Engineer: A proline on a helix, with an isoleucine beside it, marks this site on the target, a STAS/SEC14 domain-containing protein from Hymenobacter.

The target sequence is: MPHLSFLQIDYRPGPGLLIGRWLRAVTEGELYASYPALLETALAHGCRYWLLDARRRLNVEVAITPWLLNDFAPRLGQHLGGRVFLAYLVAPIQMTDAVPADKVIPPQVYFDGKSCLMQRFIDEDAALAWLQQHQALAATKG

The starting 64-residue minibinder is: PTLKEELQEVADFSEAMLDAHDAGEKTLDEIKAAFEEEAKGYESPEIKELLKLLFKSVKDIVTQ

Here is the predicted structure of the unmutated complex.
């Protein structure tokens, strides 16, 4: 049972959302530990719609993005039985050109054909609307 | 100072304001004033605007 003092994880059954909030800047090791903990809660609820509040993670070591995109994320759909959506709520500074390209979430076209789709937001309501939009699209596909 | 150095200073400042609020050392009103004063130390309009956006982010975090 992983307890991570720096990461608050909640499941909201009404909207069907997993909400993870990093409560401070974290080390690379702590960030690697975060994603299995999120997955554990997601598996317990069968949740494929995650809000990930990274606004307090202003300075994160750069090594994890390739692992996240190339190792962890490709397996989420298999674990959860469908396409998984990660809405990252980030600090405005992380949307600037000063952030190296290999440390940012790729443009949306990168995720064409991928089992996990990620997008960045600076506004929580926009992130939630994006997740709800994908929930609604899944419900209308017949 | 380079753009990268200024962005690091801005990030450090924003983190310090969140830490100060968490510790009960600054109110949101005091943090707003601190962001306004910090912005005066930069010439770049882009950095000044970023500080306004960062204050809004800090406000949203601490009031959620």
């Amino acid at each position: 049972m992983p307890h991570l003092s720096f990461l608050q994880i909640d499941y909201r059954p009404g909207p069907g959302l997993l909400i993870g909030r990093w409560l401070r800047a974290v080390t690379e090791g702590e960030l690697y530990a975060s994603y299995p903990a999120l997955l554990e809660t997601a598996l317990a609820h069968g949740c494929r719609y995650w809000l990930l509040d990274a606004r307090r993670r202003l300075n994160v070591e750069v090594a994890i993005t390739p692992w996240l995109l190339n190792d962890f994320a490709p397996r989420l759909g298999q674990h959860l039985g469908g396409r998984v959506f990660l809405a990252y709520l980030v600090a405005p500074i992380q949307m600037t050109d000063a952030v190296p390209a290999d440390k940012v979430i790729p443009p949306q076209v990168y995720f064409d054909g991928k089992s996990c789709l990620m997008q960045r937001f600076i506004d929580e309501d926009a992130a939630l609307a994006w997740l709800q939009q994908h929930q609604a699209l899944a419900a209308t596909k017949g | 100072p380079t753009l990268k150095e200024e962005l690091q200073e801005v990030a450090d400042f924003s983190e310090a304001m969140l830490d100060a609020h968490d510790a009960g050392e600054k109110t949101l009103d005091e943090i707003k004033a601190a962001f306004e004063e910090e912005a005066k130390g930069y010439e770049s309009p882009e950095i000044k605007e970023l500080l306004k956006l960062l204050f809004k982010s800090v406000k949203d975090i601490v009031t959620q």

How are its variants judged?

Analyst: Every structure and binding effect here is computed, not measured. Each design is compared with the parent sequence, the best one so far.

Engineer: What does L18E do in the binder's first helix?

Analyst: It ranks worse. L18 rests against target R56, which also forms a salt bridge with binder D22. Glutamate might seem a natural partner for arginine, but this design has no reliable pose, so its contacts cannot explain the result.

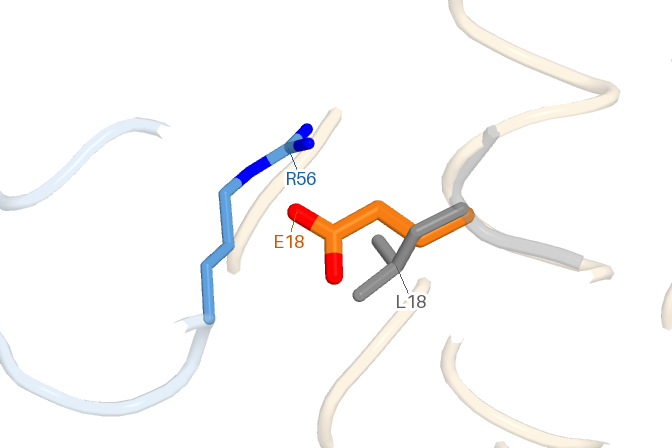
L18E near target R56, overlaid on the parent's pose, with the old side chain gray, the new one orange and target residues blue. Throughout, dashed lines are the polar contacts of just the one model drawn; the discussion ignores those that don't recur across predictions.

Engineer: And L54Y, in the third helix?

Analyst: It is predicted to strengthen binding and becomes the parent sequence. Leucine touches only target P92, whereas tyrosine covers A91, P92 and I93 and hydrogen-bonds to the I93 backbone. The broad ring and its hydroxyl probably both contribute. Elsewhere, some packing is lost, but binder L53 reaches target I122, and binder D19 and K56 form salt bridges with target R56 and D123, respectively.

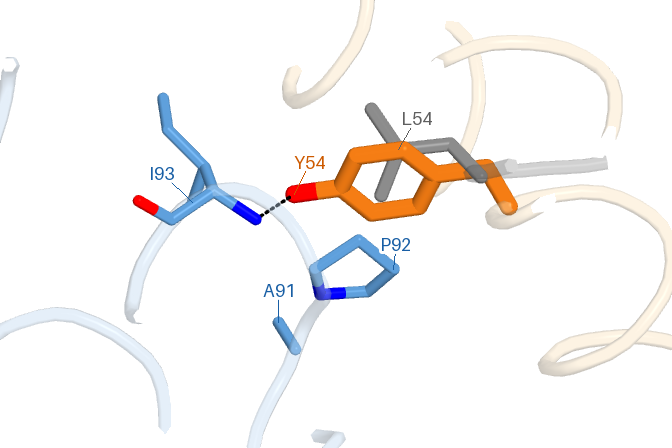
L54Y with target A91, P92 and I93.

Engineer: What about E15L, in the first helix?

Analyst: That substitution is predicted to be harmful. Leucine packs against target L58, which the glutamate only grazes, but both new salt bridges and the contact with target I122 disappear. Those losses may outweigh the local gain.

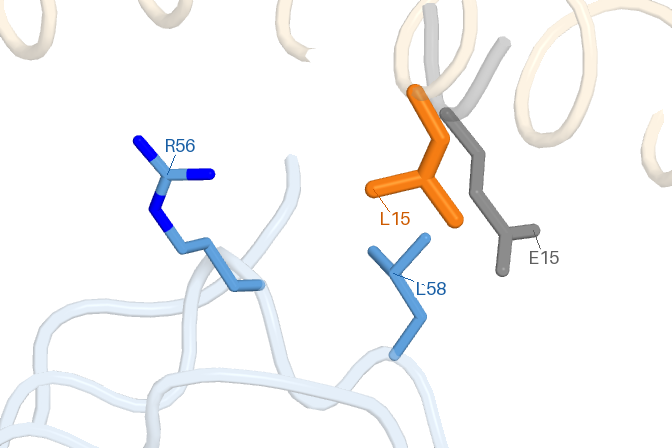
E15L with target R56 and L58.

Engineer: How does D22E+S57F fare?

Analyst: It ranks far worse. In the parent sequence, D22 pairs with target R56, and S57, on the third helix, lightly brushes target R55 and P92. The variant cannot be placed with confidence. A longer acid could misalign the salt bridge, or the ring could crowd the interface, but neither effect is isolated.

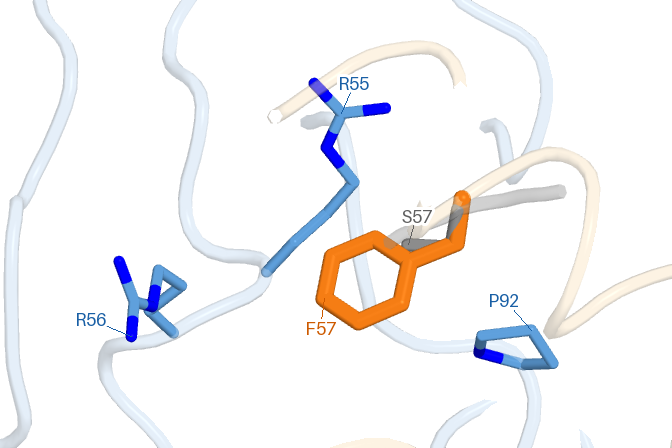
S57F with target R55, R56 and P92.

Engineer: What happens with Q8Y, in the first helix?

Analyst: This design ranks far better and is carried forward. Glutamine hardly reaches target I93, while tyrosine lies against both I93 and A98. Binder L7 also gains contact with target T96 and A98. The ring likely buries nonpolar surface that glutamine leaves open.

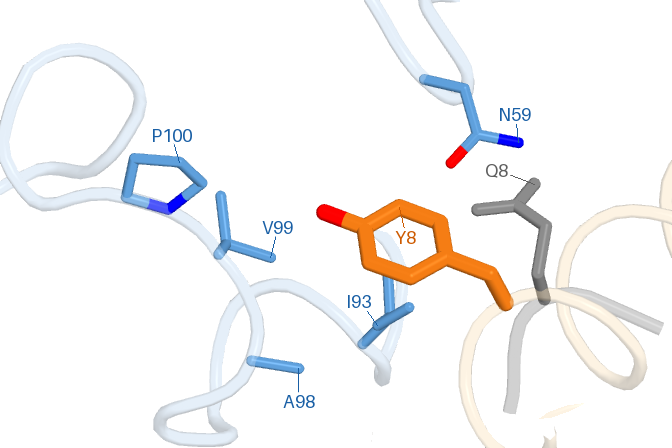
Q8Y with target I93, A98 and nearby residues.

Engineer: And Y54S?

Analyst: It is predicted to weaken binding greatly. Serine gives up the packing across target A91, P92 and I93 and the backbone hydrogen bond, keeping only a faint touch on P92. A hydroxyl apparently does little here without the ring's reach and surface.

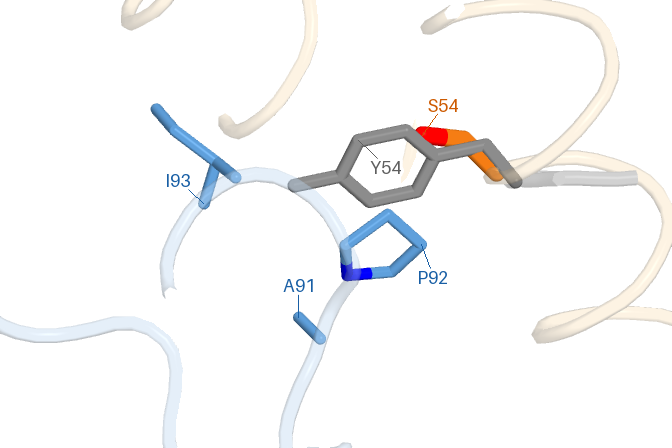
Y54S with target A91, P92 and I93.

Engineer: What does S57N do?

Analyst: It ranks far worse. In the current parent sequence S57 sits against target P92, whereas asparagine contacts target R55. Binder E15 gains a salt bridge to target R56, but the first helix loses contacts with target L58, I93 and T96. This suggests room for only a small residue, which would also fit the design containing S57F.

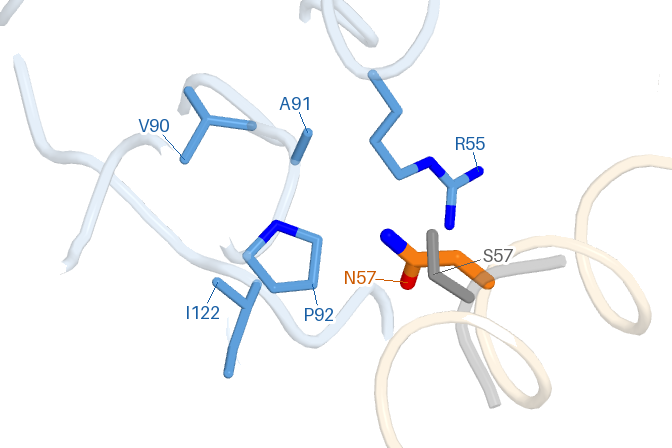
S57N with target R55, P92 and nearby residues.

Engineer: How about A11T, in the first helix?

Analyst: It is predicted to weaken binding. Alanine fits against target I93, but threonine scarcely touches it, and binder Y54 loses its packing there too. The branched side chain may disturb a close fit.

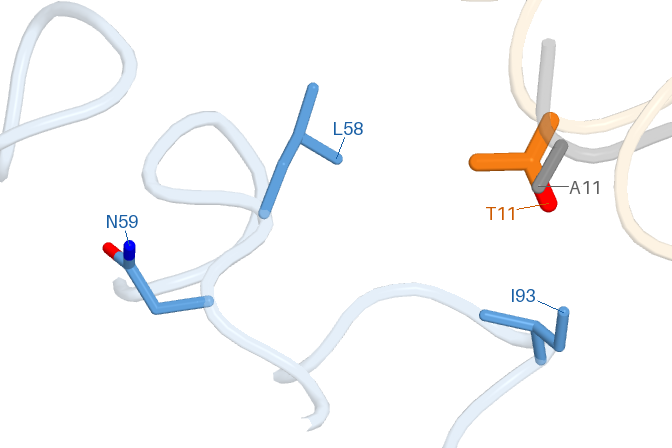
A11T with target L58, N59 and I93.

Engineer: And L50R+K56R, both in the third helix?

Analyst: The pair is predicted to be very harmful. Binder position 56 keeps its salt bridge to target D123, but arginine at 50 loses the leucine's contact with target P92. The pose shifts, making some new contacts while taking binder L53 off that proline. Lost nonpolar cover is a plausible cause, though the substitutions are not separated.

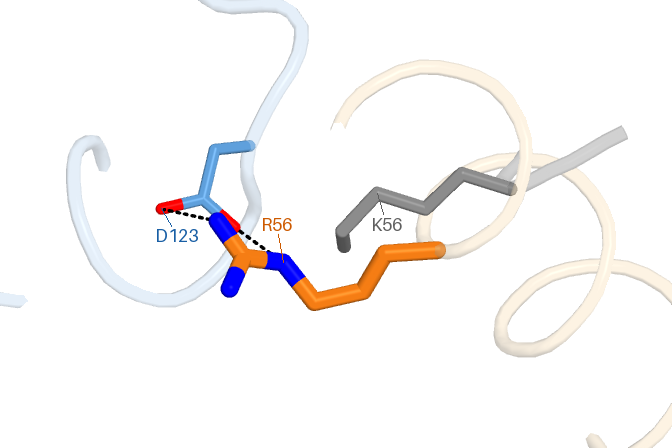
Binder K56R with target D123.

Engineer: What about L53Y, on the same helix?

Analyst: It ranks far worse. Both leucine and tyrosine contact target P92 and I122, so the contacts do not explain the drop.

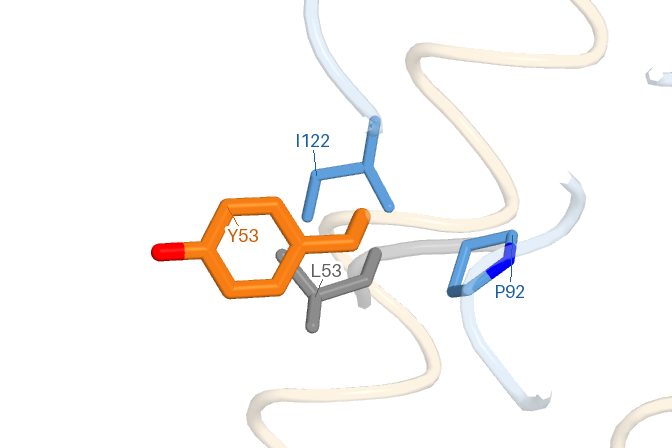
L53Y with target P92 and I122.

Engineer: How does L7A+E46R compare?

Analyst: It ranks better, and both substitutions enter the parent sequence. On the first helix, alanine keeps target I93 but gives up T96 and A98. On the third, E46 has no stable target partner, while arginine forms a salt bridge with target D97. That charge pairing may help, but neither substitution can be credited alone.

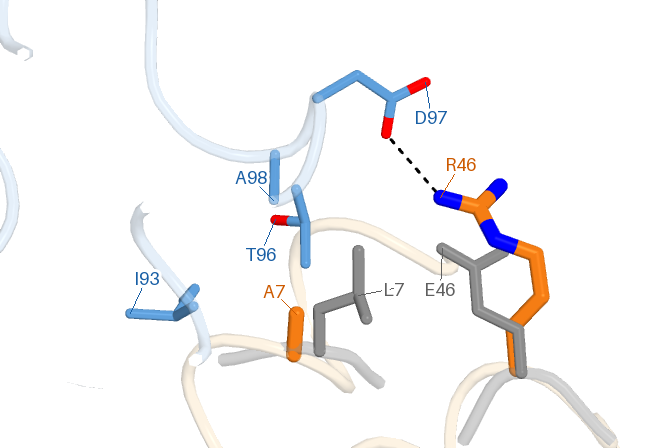
L7A+E46R with target I93, T96, D97 and A98.

Engineer: What if A7Y follows?

Analyst: The design ranks worse. Tyrosine extends the contact from target I93 to T96 and A98, but binder A11 loses its hold on I93. Bulk here may come at the expense of neighboring packing.

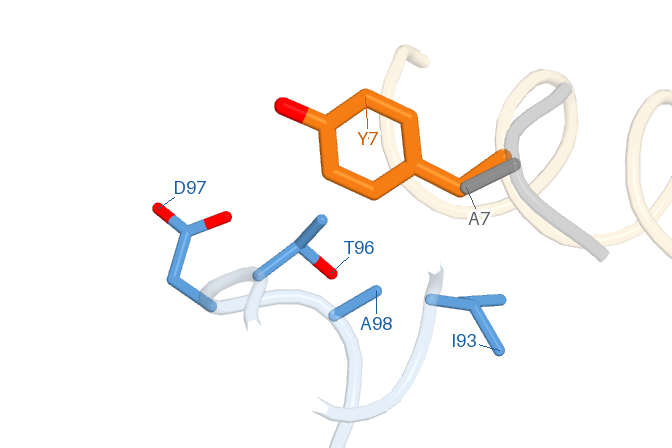
A7Y with target I93, T96, D97 and A98.

Engineer: And L3F, near the start of the first helix?

Analyst: It is predicted to be helpful and is kept. L3 makes no lasting target contact, whereas phenylalanine settles against target T96 and A98. The ring seems to cover the part of the loop that L7A vacates.

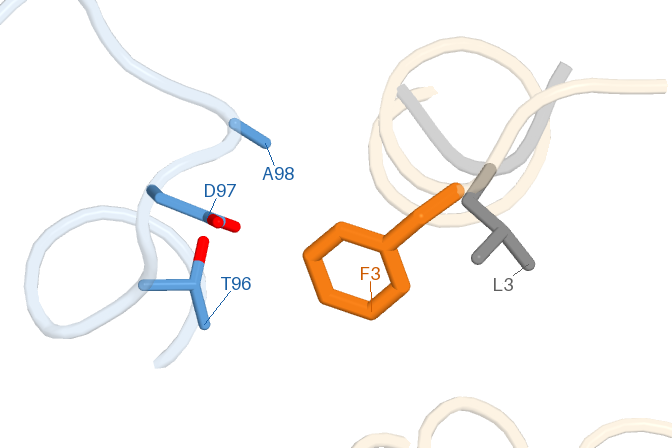
L3F with target T96, D97 and A98.

Engineer: What does E15D do?

Analyst: It ranks about the same, so E15 stays. In this setting both acids lie against target L58. Taken with E15L, that hints that charge or polarity matters more here than length.

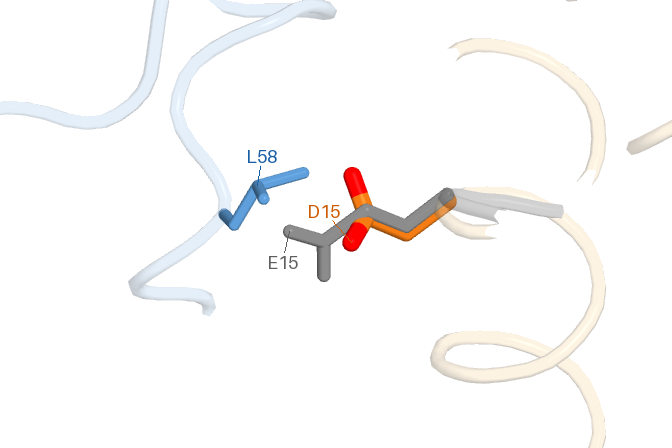
E15D with target L58.

Engineer: How about A33V, in the second helix?

Analyst: It is predicted to be harmless, with no gain to carry forward. Neither alanine nor valine has a steady contact with the target.

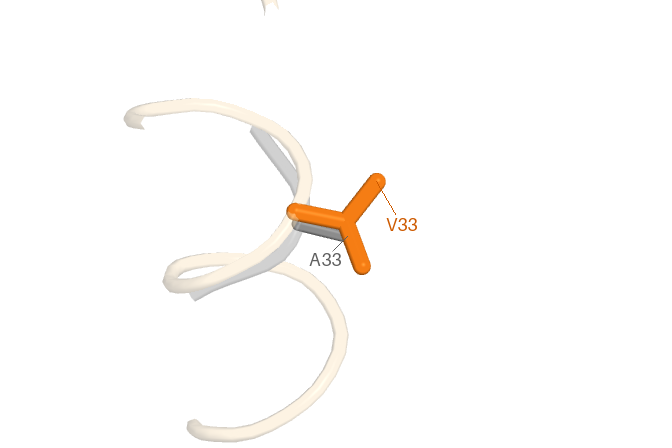
A33V, with no target residue close enough to draw.

Engineer: And H21Y, in the first helix?

Analyst: The ranking is essentially unchanged, and H21 stays. Neither ring engages the target consistently, so tyrosine presumably has nothing extra to cover.

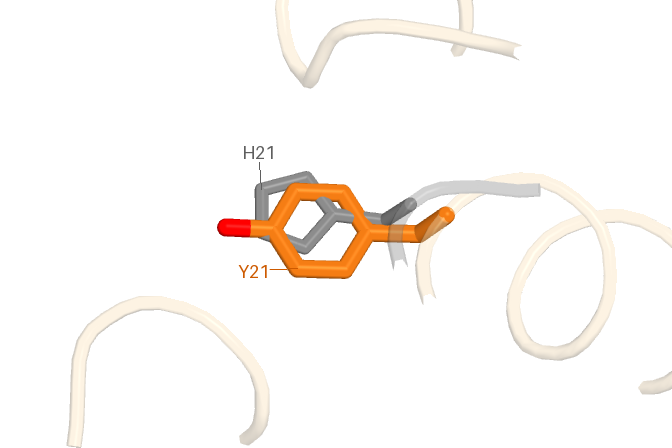
H21Y, with no target residue within drawing range.

Engineer: What happens with I61V, in the third helix?

Analyst: It is predicted to be neutral and is not kept. Valine, one carbon smaller, preserves the packing against target R55 and R56. Binder Q64 gains a hydrogen bond to target D53, with no evident net benefit.

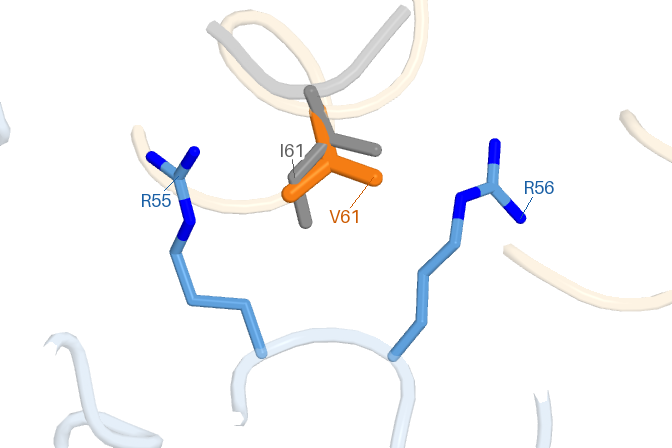
I61V with target R55 and R56.

Engineer: How does Y8W+L18E fare?

Analyst: Together they are predicted to weaken binding. In this parent sequence, Y8 contacts target V60, E61, I93 and A98 and hydrogen-bonds to E61. Tryptophan contacts target L58 and I93 without that bond, and binder F3 loses target A98. Position 18 only skims target R56 with either side chain. The contacts point toward Y8W, but L18E ranks worse by itself in the starting design, so either could contribute.

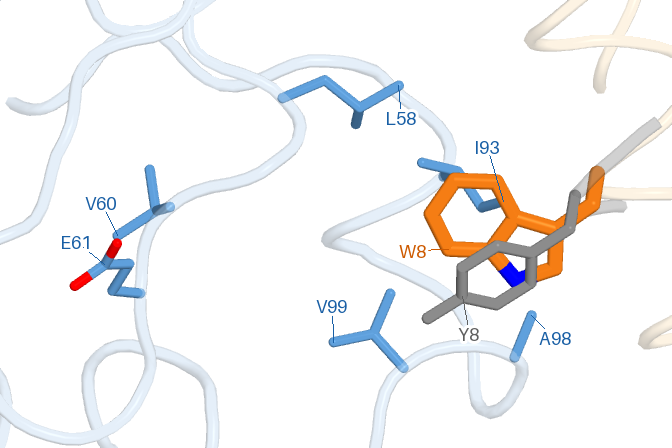
Y8W with target L58, V60, E61, I93, A98 and V99.

Engineer: Which design is best overall?

Analyst: The one carrying L3F+L7A+Q8Y+E46R+L54Y. It ranks far better than the start, and its interface is predicted with confidence.

Its sequence is: PTFKEEAYEVADFSEAMLDAHDAGEKTLDEIKAAFEEEAKGYESPRIKELLKLYFKSVKDIVTQ

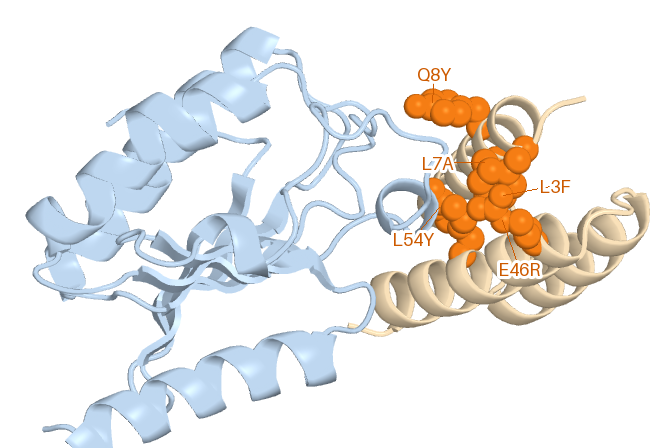
The whole final complex, with the target pale blue, the binder pale orange and side chains that differ from the start as orange spheres.

Engineer: So what does this target want from a binder?

Analyst: The predictions favor close cover of target P92 and I93 and the loop that follows. On the binder, that means tyrosines at 8 and 54, each combining packing with a hydrogen bond, and phenylalanine at 3. Leucines at 50 and 53 sit against the proline, and small residues suit the spaces nearby: alanines at 7 and 11, serine at 57.

Around that core, the best model pairs binder D22, R46 and K56 with target R56, D97 and D123, respectively, though no design isolates these salt bridges. Binder position 15 accepts either acid, and 61 takes isoleucine or valine.

The predictions disfavor serine at binder position 54, tyrosine at 7 or 53, larger residues at 11 or 57, leucine at 15 and glutamate at 18. Arginine at 50 and tryptophan at 8 are also suspect, although each appears only alongside another substitution.